Mutating a Minibinder Against a Putative Glycosyltransferase from Escherichia coli

The target is a putative glycosyltransferase from Escherichia coli, and the sequence used here may represent a single domain. Its binding site combines β-strands with neighboring loops, including the stretch near the end of the chain. The binder is a helical miniprotein of 81 residues.

Target sequence: MNENEHEIVSIIMPAYNAEATIKSSVYSVIGQTFSKFKLYIINDASTDCTEEIIRSFEDSRIVYIKNDYNIGVAESRNKGIKKCKGKYIAFIDSDDLWEPNKIGNYNIFI

Starting binder sequence: SAREEKIEDYKRQFGYAVFNEPEKIRDVIREMAENLDEDEFEEFLEEFREDMKEIMPPGELEEMLEKVAEKYREFVEELNQ

Predicted starting complex, target first:
Amino acid sequence: MNENEHEIVSIIMPAYNAEATIKSSVYSVIGQTFSKFKLYIINDASTDCTEEIIRSFEDSRIVYIKNDYNIGVAESRNKGIKKCKGKYIAFIDSDDLWEPNKIGNYNIFI
Amino acid sequence: SAREEKIEDYKRQFGYAVFNEPEKIRDVIREMAENLDEDEFEEFLEEFREDMKEIMPPGELEEMLEKVAEKYREFVEELNQ
Repeated sequence: MNENEHEIVSIIMPAYNAEATIKSSVYSVIGQTFSKFKLYIINDASTDCTEEIIRSFEDSRIVYIKNDYNIGVAESRNKGIKKCKGKYIAFIDSDDLWEPNKIGNYNIFI
Repeated sequence: SAREEKIEDYKRQFGYAVFNEPEKIRDVIREMAENLDEDEFEEFLEEFREDMKEIMPPGELEEMLEKVAEKYREFVEELNQ
């Protein structure tokens, strides 16, 4: 990178009506053993408490994006991709959980 | 340069598989065996190491790179038969 500080991994989480799961999902990301990331949460015009829950986090690595209307998961991911600046891109659904060492999972597939 | 762009493209493909589609990791390594000579592959490894050393423990990173290199050599040998 040509800047002094940067995220290495851009993590993209589209979210729609995820009030039941998003708190755990976000915690699983910000609790990762690595720290050089930003989490881009794209709120796809949720109608439940999703926005309030996202805004309650005080982690500066979270980048909040809110869609004006529901555009779907694929287009929400595309918005995250356009905003991100990391060398690598990872996706997580707002109802999914990452193990604490997500990066270590690759070993069984080589 | 075209060499640098090719290596950067494989870093993106490999990283994407690692984070999002781990079942495709071997396919990316096979493509590298088809399209990168040994010097280009070593440059890929070194650049990927530099990117990942800030987010992976050193022992885990070196183990990963050793496995990738071993699989690359297996595919190169397979292609020469």

The strands supply target residues V9 and Y88 to F91, and the loops supply I8, F34, K36, K87 and much of the segment from I103 to I110. Each design below makes one mutation in the parent, meaning the best binder so far. All structures and binding effects are computed estimates that only experiments could confirm.

Design 1. The binder with E to Q at position 60 is predicted to match the parent. In helix 4, binder E60 hydrogen bonds to target N101 and, through its backbone, to target Y106. Q60 gives up these bonds and only grazes target N101 and G104, while binder V18 gains contact with target Y106. The acid and its bonds appear dispensable, but the amide offers no advantage, and the parent is retained.

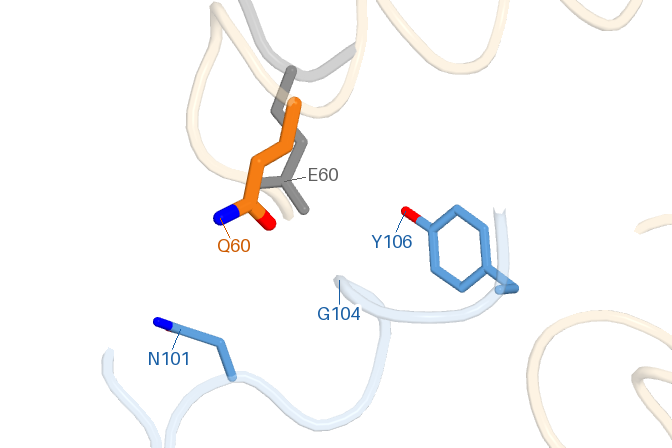
E to Q at position 60 near target N101, G104 and Y106, with the old side chain in gray, the new one in orange and target residues in blue. In every panel, a dashed line is a polar contact in that particular model; some don't hold up in repeat predictions, and the text doesn't count them.

Design 2. The variant with N to M at position 20 behaves in the model as a severely compromised binder. Binder N20, in helix 1, hydrogen bonds to the backbone of target I89 and F91 and rests against A90. Methionine keeps the contact with A90 but has no amide to pair with the strand. Binder F19 also loses target A90, and the salt bridge from binder E54 to target K36 breaks. The bonds to the strand probably anchor the helix, and N20 stays.

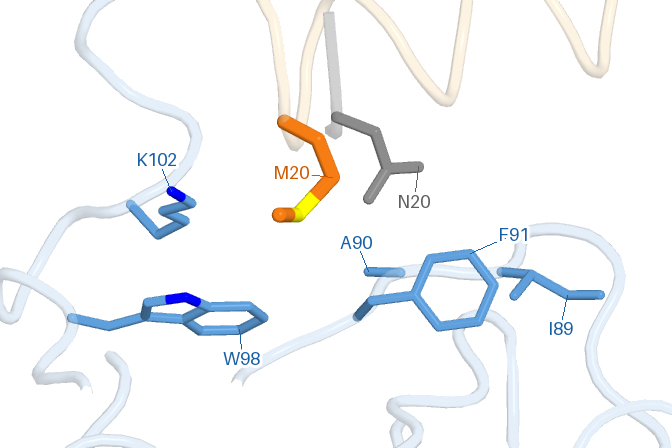
N to M at position 20, with target I89, A90, F91, W98 and K102.

Design 3. Changing F to Q at position 19 is expected to hurt binding badly. The ring of binder F19, also in helix 1, lies against a largely nonpolar patch formed by target V9, Y88, A90 and I103. Q19 leaves this patch to touch and hydrogen bond with target Y106, and the binder shifts on the target. A new hydrogen bond seems poor payment for uncovering a hydrophobic surface, and the mutation is discarded.

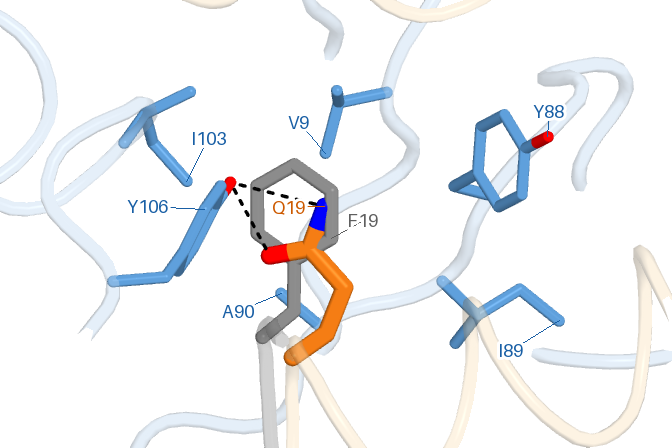
F to Q at position 19, with target V9, Y88, A90, I103 and Y106.

Design 4. The variant with E to D at position 23 probably binds as strongly as the parent, according to the prediction. Binder E23, in helix 2, only brushes target F109, and the shorter D23 sits against it more fully. The charge is conserved, and the added contact brings no evident benefit, so the parent stands.

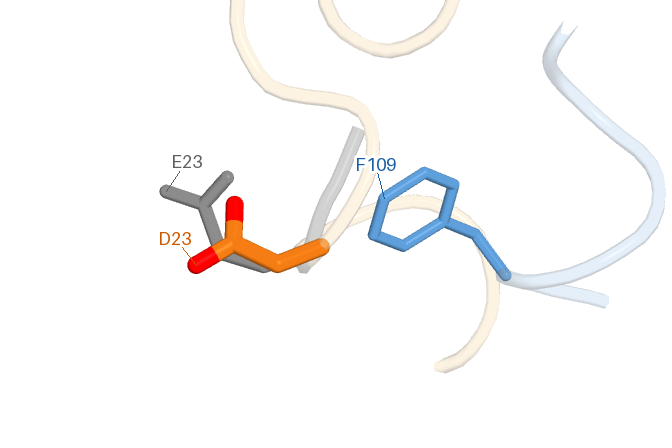
E to D at position 23, beside target F109.

Design 5. For the variant with M to N at position 64, computed affinity stays level. Binder M64 in helix 4 leans on target Y106, whereas N64 meets target I108. Binder F14 and V18 also reach I108, and binder F19 exchanges target I103 for Y106, while other contacts with target I103 and F109 disappear. These gains and losses may cancel, suggesting that this loop can be held in more than one way. M64 is kept.

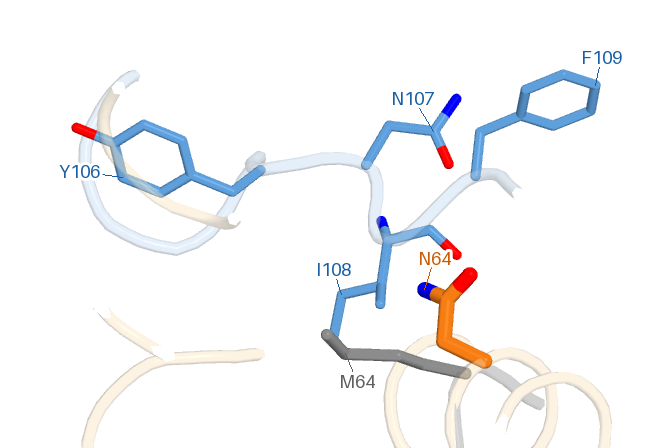
M to N at position 64, with the old binder laid onto the new pose near target Y106, N107, I108 and F109.

Design 6. With I to L at position 25, the binder is predicted to perform like the parent. Binder I25 in helix 2 contacts target Y106, and leucine preserves this while extending to target I110. Binder V18 gains target I103, but binder K67 loses I110. Either hydrophobic isomer seems to suit the loop, and the parent is unchanged.

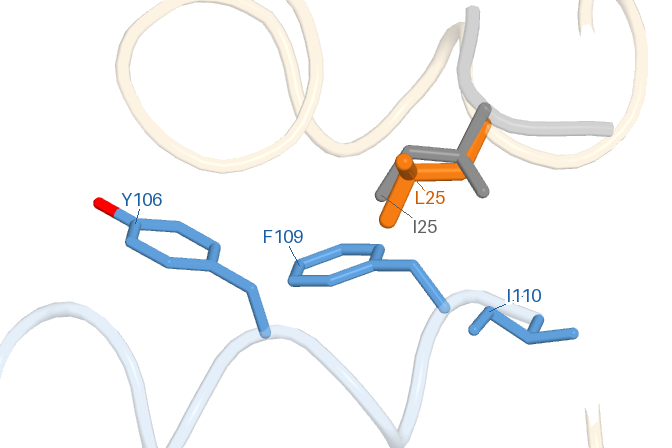
I to L at position 25, with target Y106, F109 and I110.

Design 7. The binder with N to I at position 20 is predicted to underperform the parent by a wide margin. Isoleucine makes nonpolar contact with target V9, Y88 and A90, but the bonds to the backbone of I89 and F91 are gone. The binder moves: its Y16 leaves target F91, and its F19 leaves target V9 and A90 for F34 and a backbone bond with G104. As with methionine, hydrophobic contact apparently cannot replace pairing with the strand, and N20 remains.

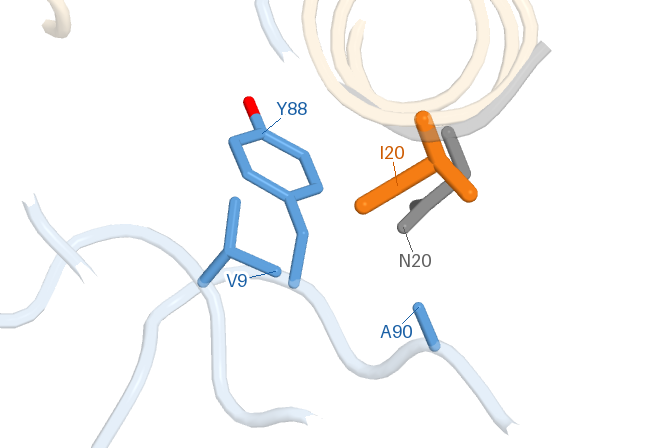
N to I at position 20, with the old binder laid onto the new pose near target V9, Y88 and A90.

Design 8. The variant with F to Y at position 19 is modelled as a compromised binder. Y19 retains target V9, Y88, A90 and I103, adds Y106, and hydrogen bonds to the backbone of I103. The surrounding contacts reshuffle, with binder P22, M56 and K67 losing target F109, I103 and I110, respectively, as other loop contacts form. The contacts alone do not explain the decline, although a hydroxyl may be costly to accommodate in a nonpolar patch. The mutation is not kept.

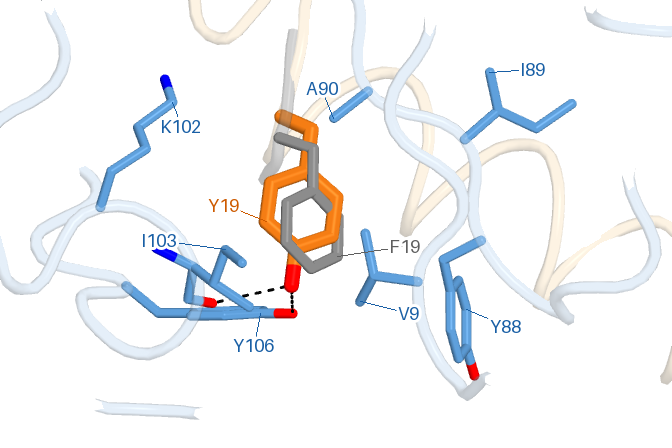
F to Y at position 19, with target V9, Y88, A90, I103 and Y106.

Design 9. Changing E to R at position 54 seems, in the model, to hurt binding. Binder E54 in helix 3 forms a salt bridge with target K36. Arginine reaches target I8 but places a positive charge close to that lysine, and binder I55 loses target I103. Turning attraction into repulsion is the likely cause, and the glutamate stays.

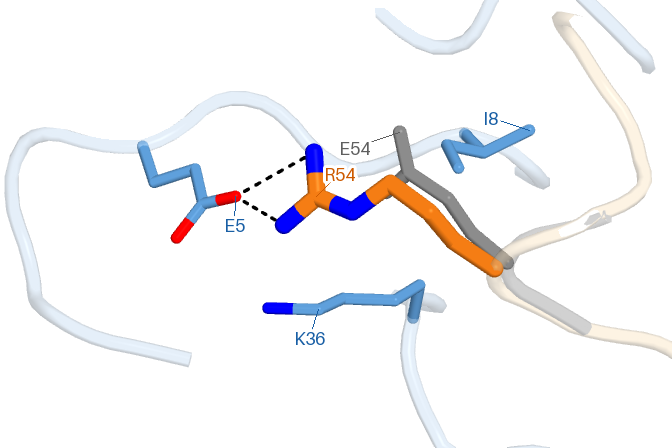
E to R at position 54, with target E5, I8 and K36.

Design 10. The variant with E to K at position 60 probably binds more strongly, by the computed estimate. In place of the glutamate's bonds to target N101 and Y106, K60 hydrogen bonds to target N105 and N107. Binder V18 and F19 now meet target Y106 and binder I25 meets I108, while some contacts with target I103 and F109 are lost. Since glutamine made no difference, removing the negative charge is unlikely to be sufficient. The long lysine, with its hydrogen bond donor at the tip, may be better placed to engage the loop's asparagines. This design becomes the parent.

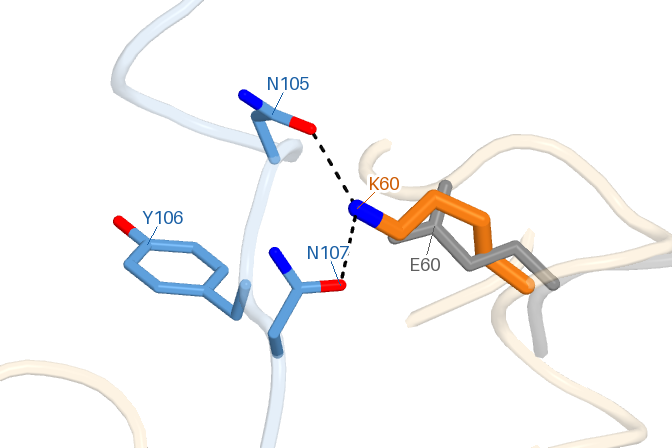
E to K at position 60, with the old binder laid onto the new pose near target N105, Y106 and N107.

Design 11. For the variant with M to R at position 52, predicted affinity falls sharply. Binder M52 in helix 3 makes only glancing contact with target Y88. With arginine, the model cannot place the binder reliably, so there are no new contacts to interpret. A bulky charged group may disrupt the interface or the binder's own packing. The parent is retained.

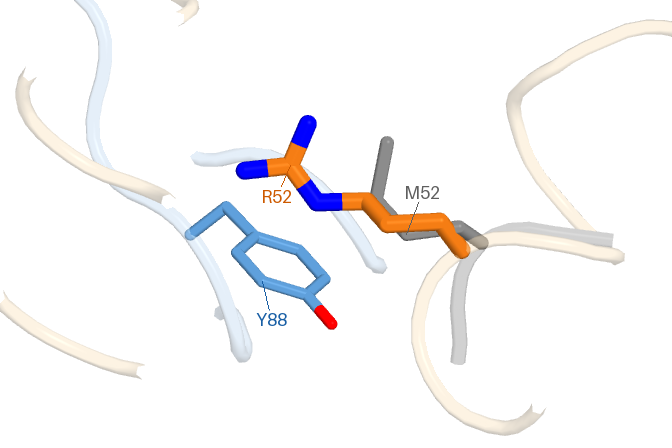
M to R at position 52, near target Y88.

Design 12. With P to N at position 57, the binder is predicted to underperform the parent. Binder P57, in the loop between helices 3 and 4, just skims target G104. N57 forms a hydrogen bond with G104, backbone to backbone, and binder M52 settles against target Y88. However, binder K60 loses its bond to target N105, and binder E54 loses target I8. The rigid proline may help position the start of helix 4, and it stays.

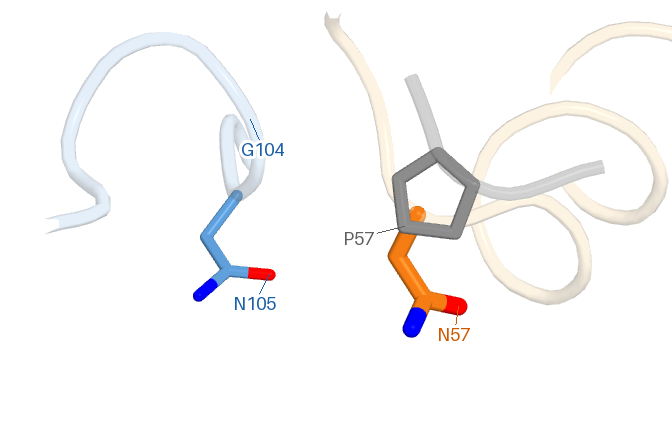
P to N at position 57, with target G104 and N105.

Design 13. The binder with N to Q at position 20 is expected to fall far short of the parent. Glutamine carries the same amide one methylene farther out. It touches target A90 and F91 and still bonds to the backbone of F91, but the bond to I89 is missing. Binder V18 and F19 also leave target Y106, with F19 turning to K102 and I103. Together with methionine and isoleucine, this suggests that the strand requires both an amide and the exact reach of asparagine, which is kept.

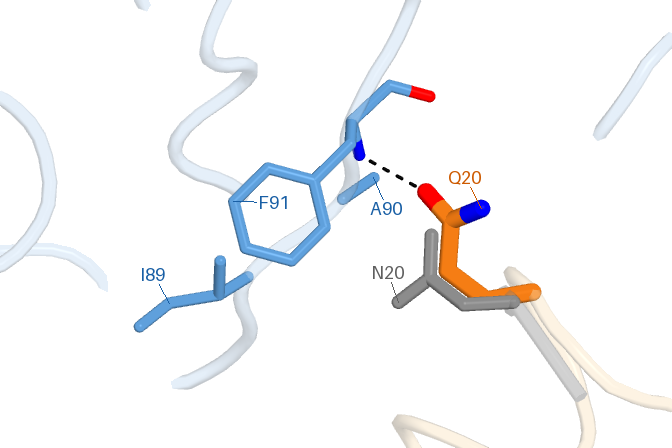
N to Q at position 20, with target I89, A90 and F91.

Design 14. The variant with K to I at position 67 behaves as a weaker binder in the prediction. In this parent, binder K67 in helix 4 lies at the fringe of target I108 and I110. Isoleucine makes fuller contact with them, and binder K60 gains target Y106, so the contacts do not account for the loss. One possibility is that a β-branched residue suits the helix less well than lysine. The mutation is dropped.

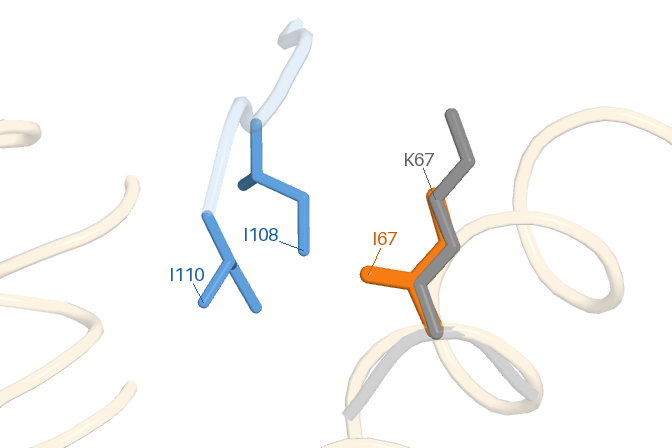
K to I at position 67, with target I108 and I110.

Design 15. Changing K to R at position 67 also seems to hurt modelled binding. R67 keeps the positive charge and the same marginal contact with target I108 and I110. Elsewhere, binder V18 gains target I108 and binder E54 lies closer against target K36, while binder F19 loses target V9. No clear cause emerges, but neither charge nor hydrophobic contact alone reproduces what lysine provides. K67 remains.

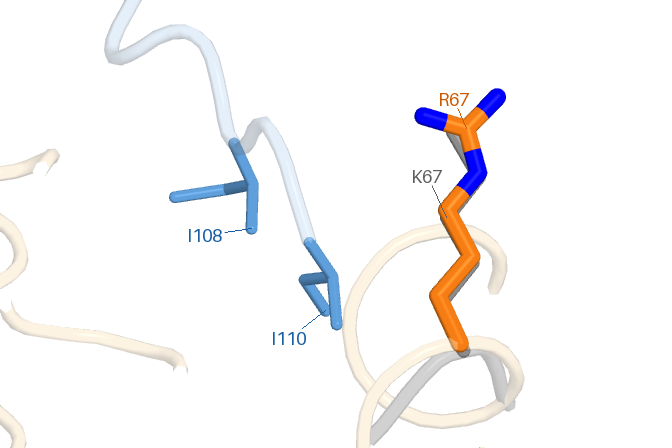
K to R at position 67, with target I108 and I110.

Design 16. The variant with I to V at position 55 probably binds less strongly, as judged by the model. Binder I55 in helix 3 rests on target I8 and F34, and valine keeps these and adds V9. Farther away, binder F19, I25 and I29 lose target Y106, I108 and I110, respectively, while other loop contacts form, including a bond from binder R26 to the backbone of target I110. The smaller side chain may seat the binder less favorably against the loop, and I55 is retained.

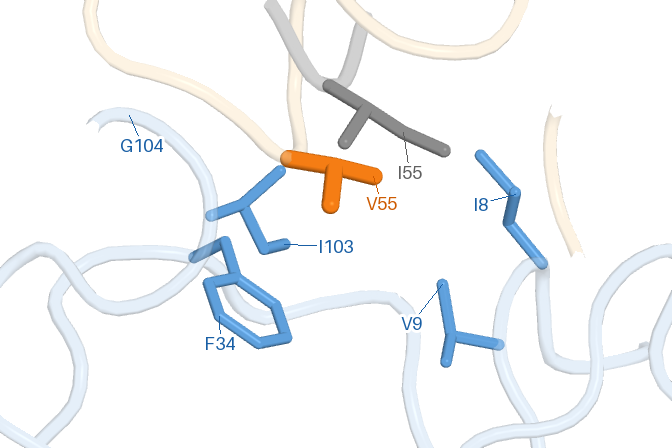
I to V at position 55, with target I8, V9, F34, I103 and G104.

Design 17. For the variant with F to W at position 19, computed affinity falls steeply. In the current parent, binder F19 contacts target V9, Y88, A90 and Y106. Tryptophan keeps Y88 and A90, loses V9 and Y106, and both touches I103 and bonds to its backbone. Binder E54 also loses target I8. Tyrosine made a bond to the same backbone without benefit, which suggests that larger rings bearing polar groups fit this patch poorly. The parent stands.

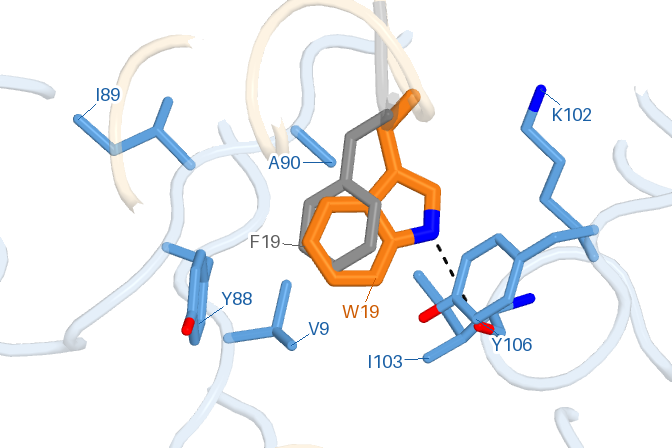
F to W at position 19, with target V9, Y88, A90, I103 and Y106.

Design 18. With F to M at position 19, the binder is predicted to outperform the parent. M19 keeps target Y88 and Y106 but relinquishes V9 and A90. Meanwhile, binder M52, M56 and M64 all come against target Y106. A flexible, nonpolar side chain may leave room for this cluster to close around the tyrosine, without the polarity of glutamine or the bulk of the aromatic rings. The mutation is carried forward.

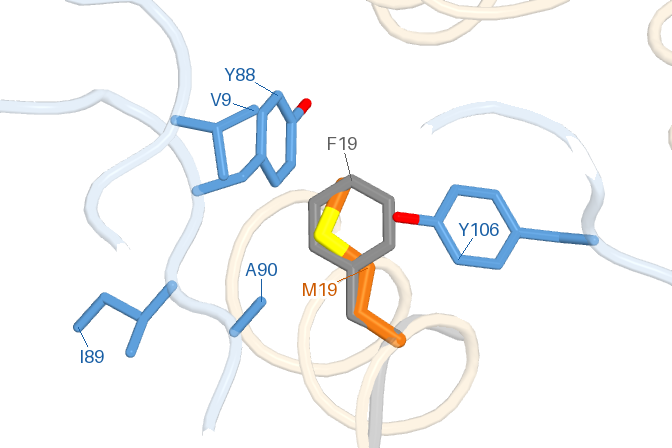
F to M at position 19, with target V9, Y88, A90 and Y106.

The best design overall combines E to K at position 60 with F to M at position 19. It is predicted to bind better than the starting binder, and its interface is modelled with confidence.

Final binder sequence: SAREEKIEDYKRQFGYAVMNEPEKIRDVIREMAENLDEDEFEEFLEEFREDMKEIMPPGKLEEMLEKVAEKYREFVEELNQ

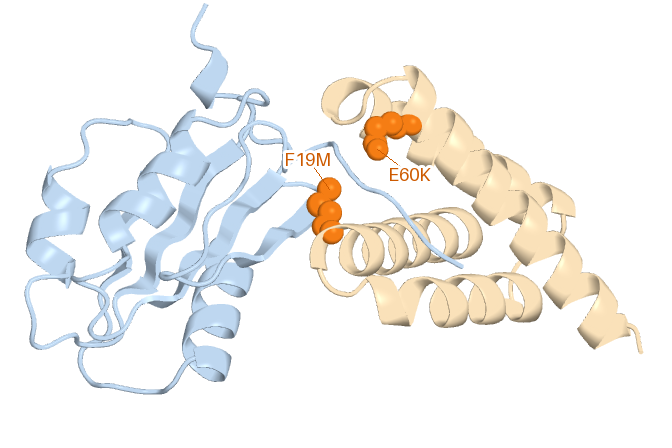
The whole final complex, with the target in pale blue, the binder in pale orange and the side chains that differ from the start as orange spheres.

The predictions favor a binder that pairs precisely with the target's strand and covers the nonpolar surface beside it. Binder position 20 calls for asparagine, bonded to the backbone of target I89 and F91. Position 19 favors a flexible hydrophobic side chain against target Y88 and Y106, with methionine the best of those tried. Binder M52, M56 and M64 join it around target Y106, and I55 covers target I8 and F34. Among the polar contacts, the predictions favor lysine at position 60 for target N105 and N107, and glutamate at position 54 for target K36. Binder D51 also pairs with target K87, although it is untested by mutation.

Positions 23, 25 and 64 tolerate the substitutions tried, whereas P57 and K67 are better left in place. The predictions argue against replacing N20, putting a polar group or larger ring at position 19, shortening I55, or introducing arginine at position 52 or 54. An added contact or hydrogen bond is no assurance of higher predicted affinity, since several designs gain one and still fare worse in the model.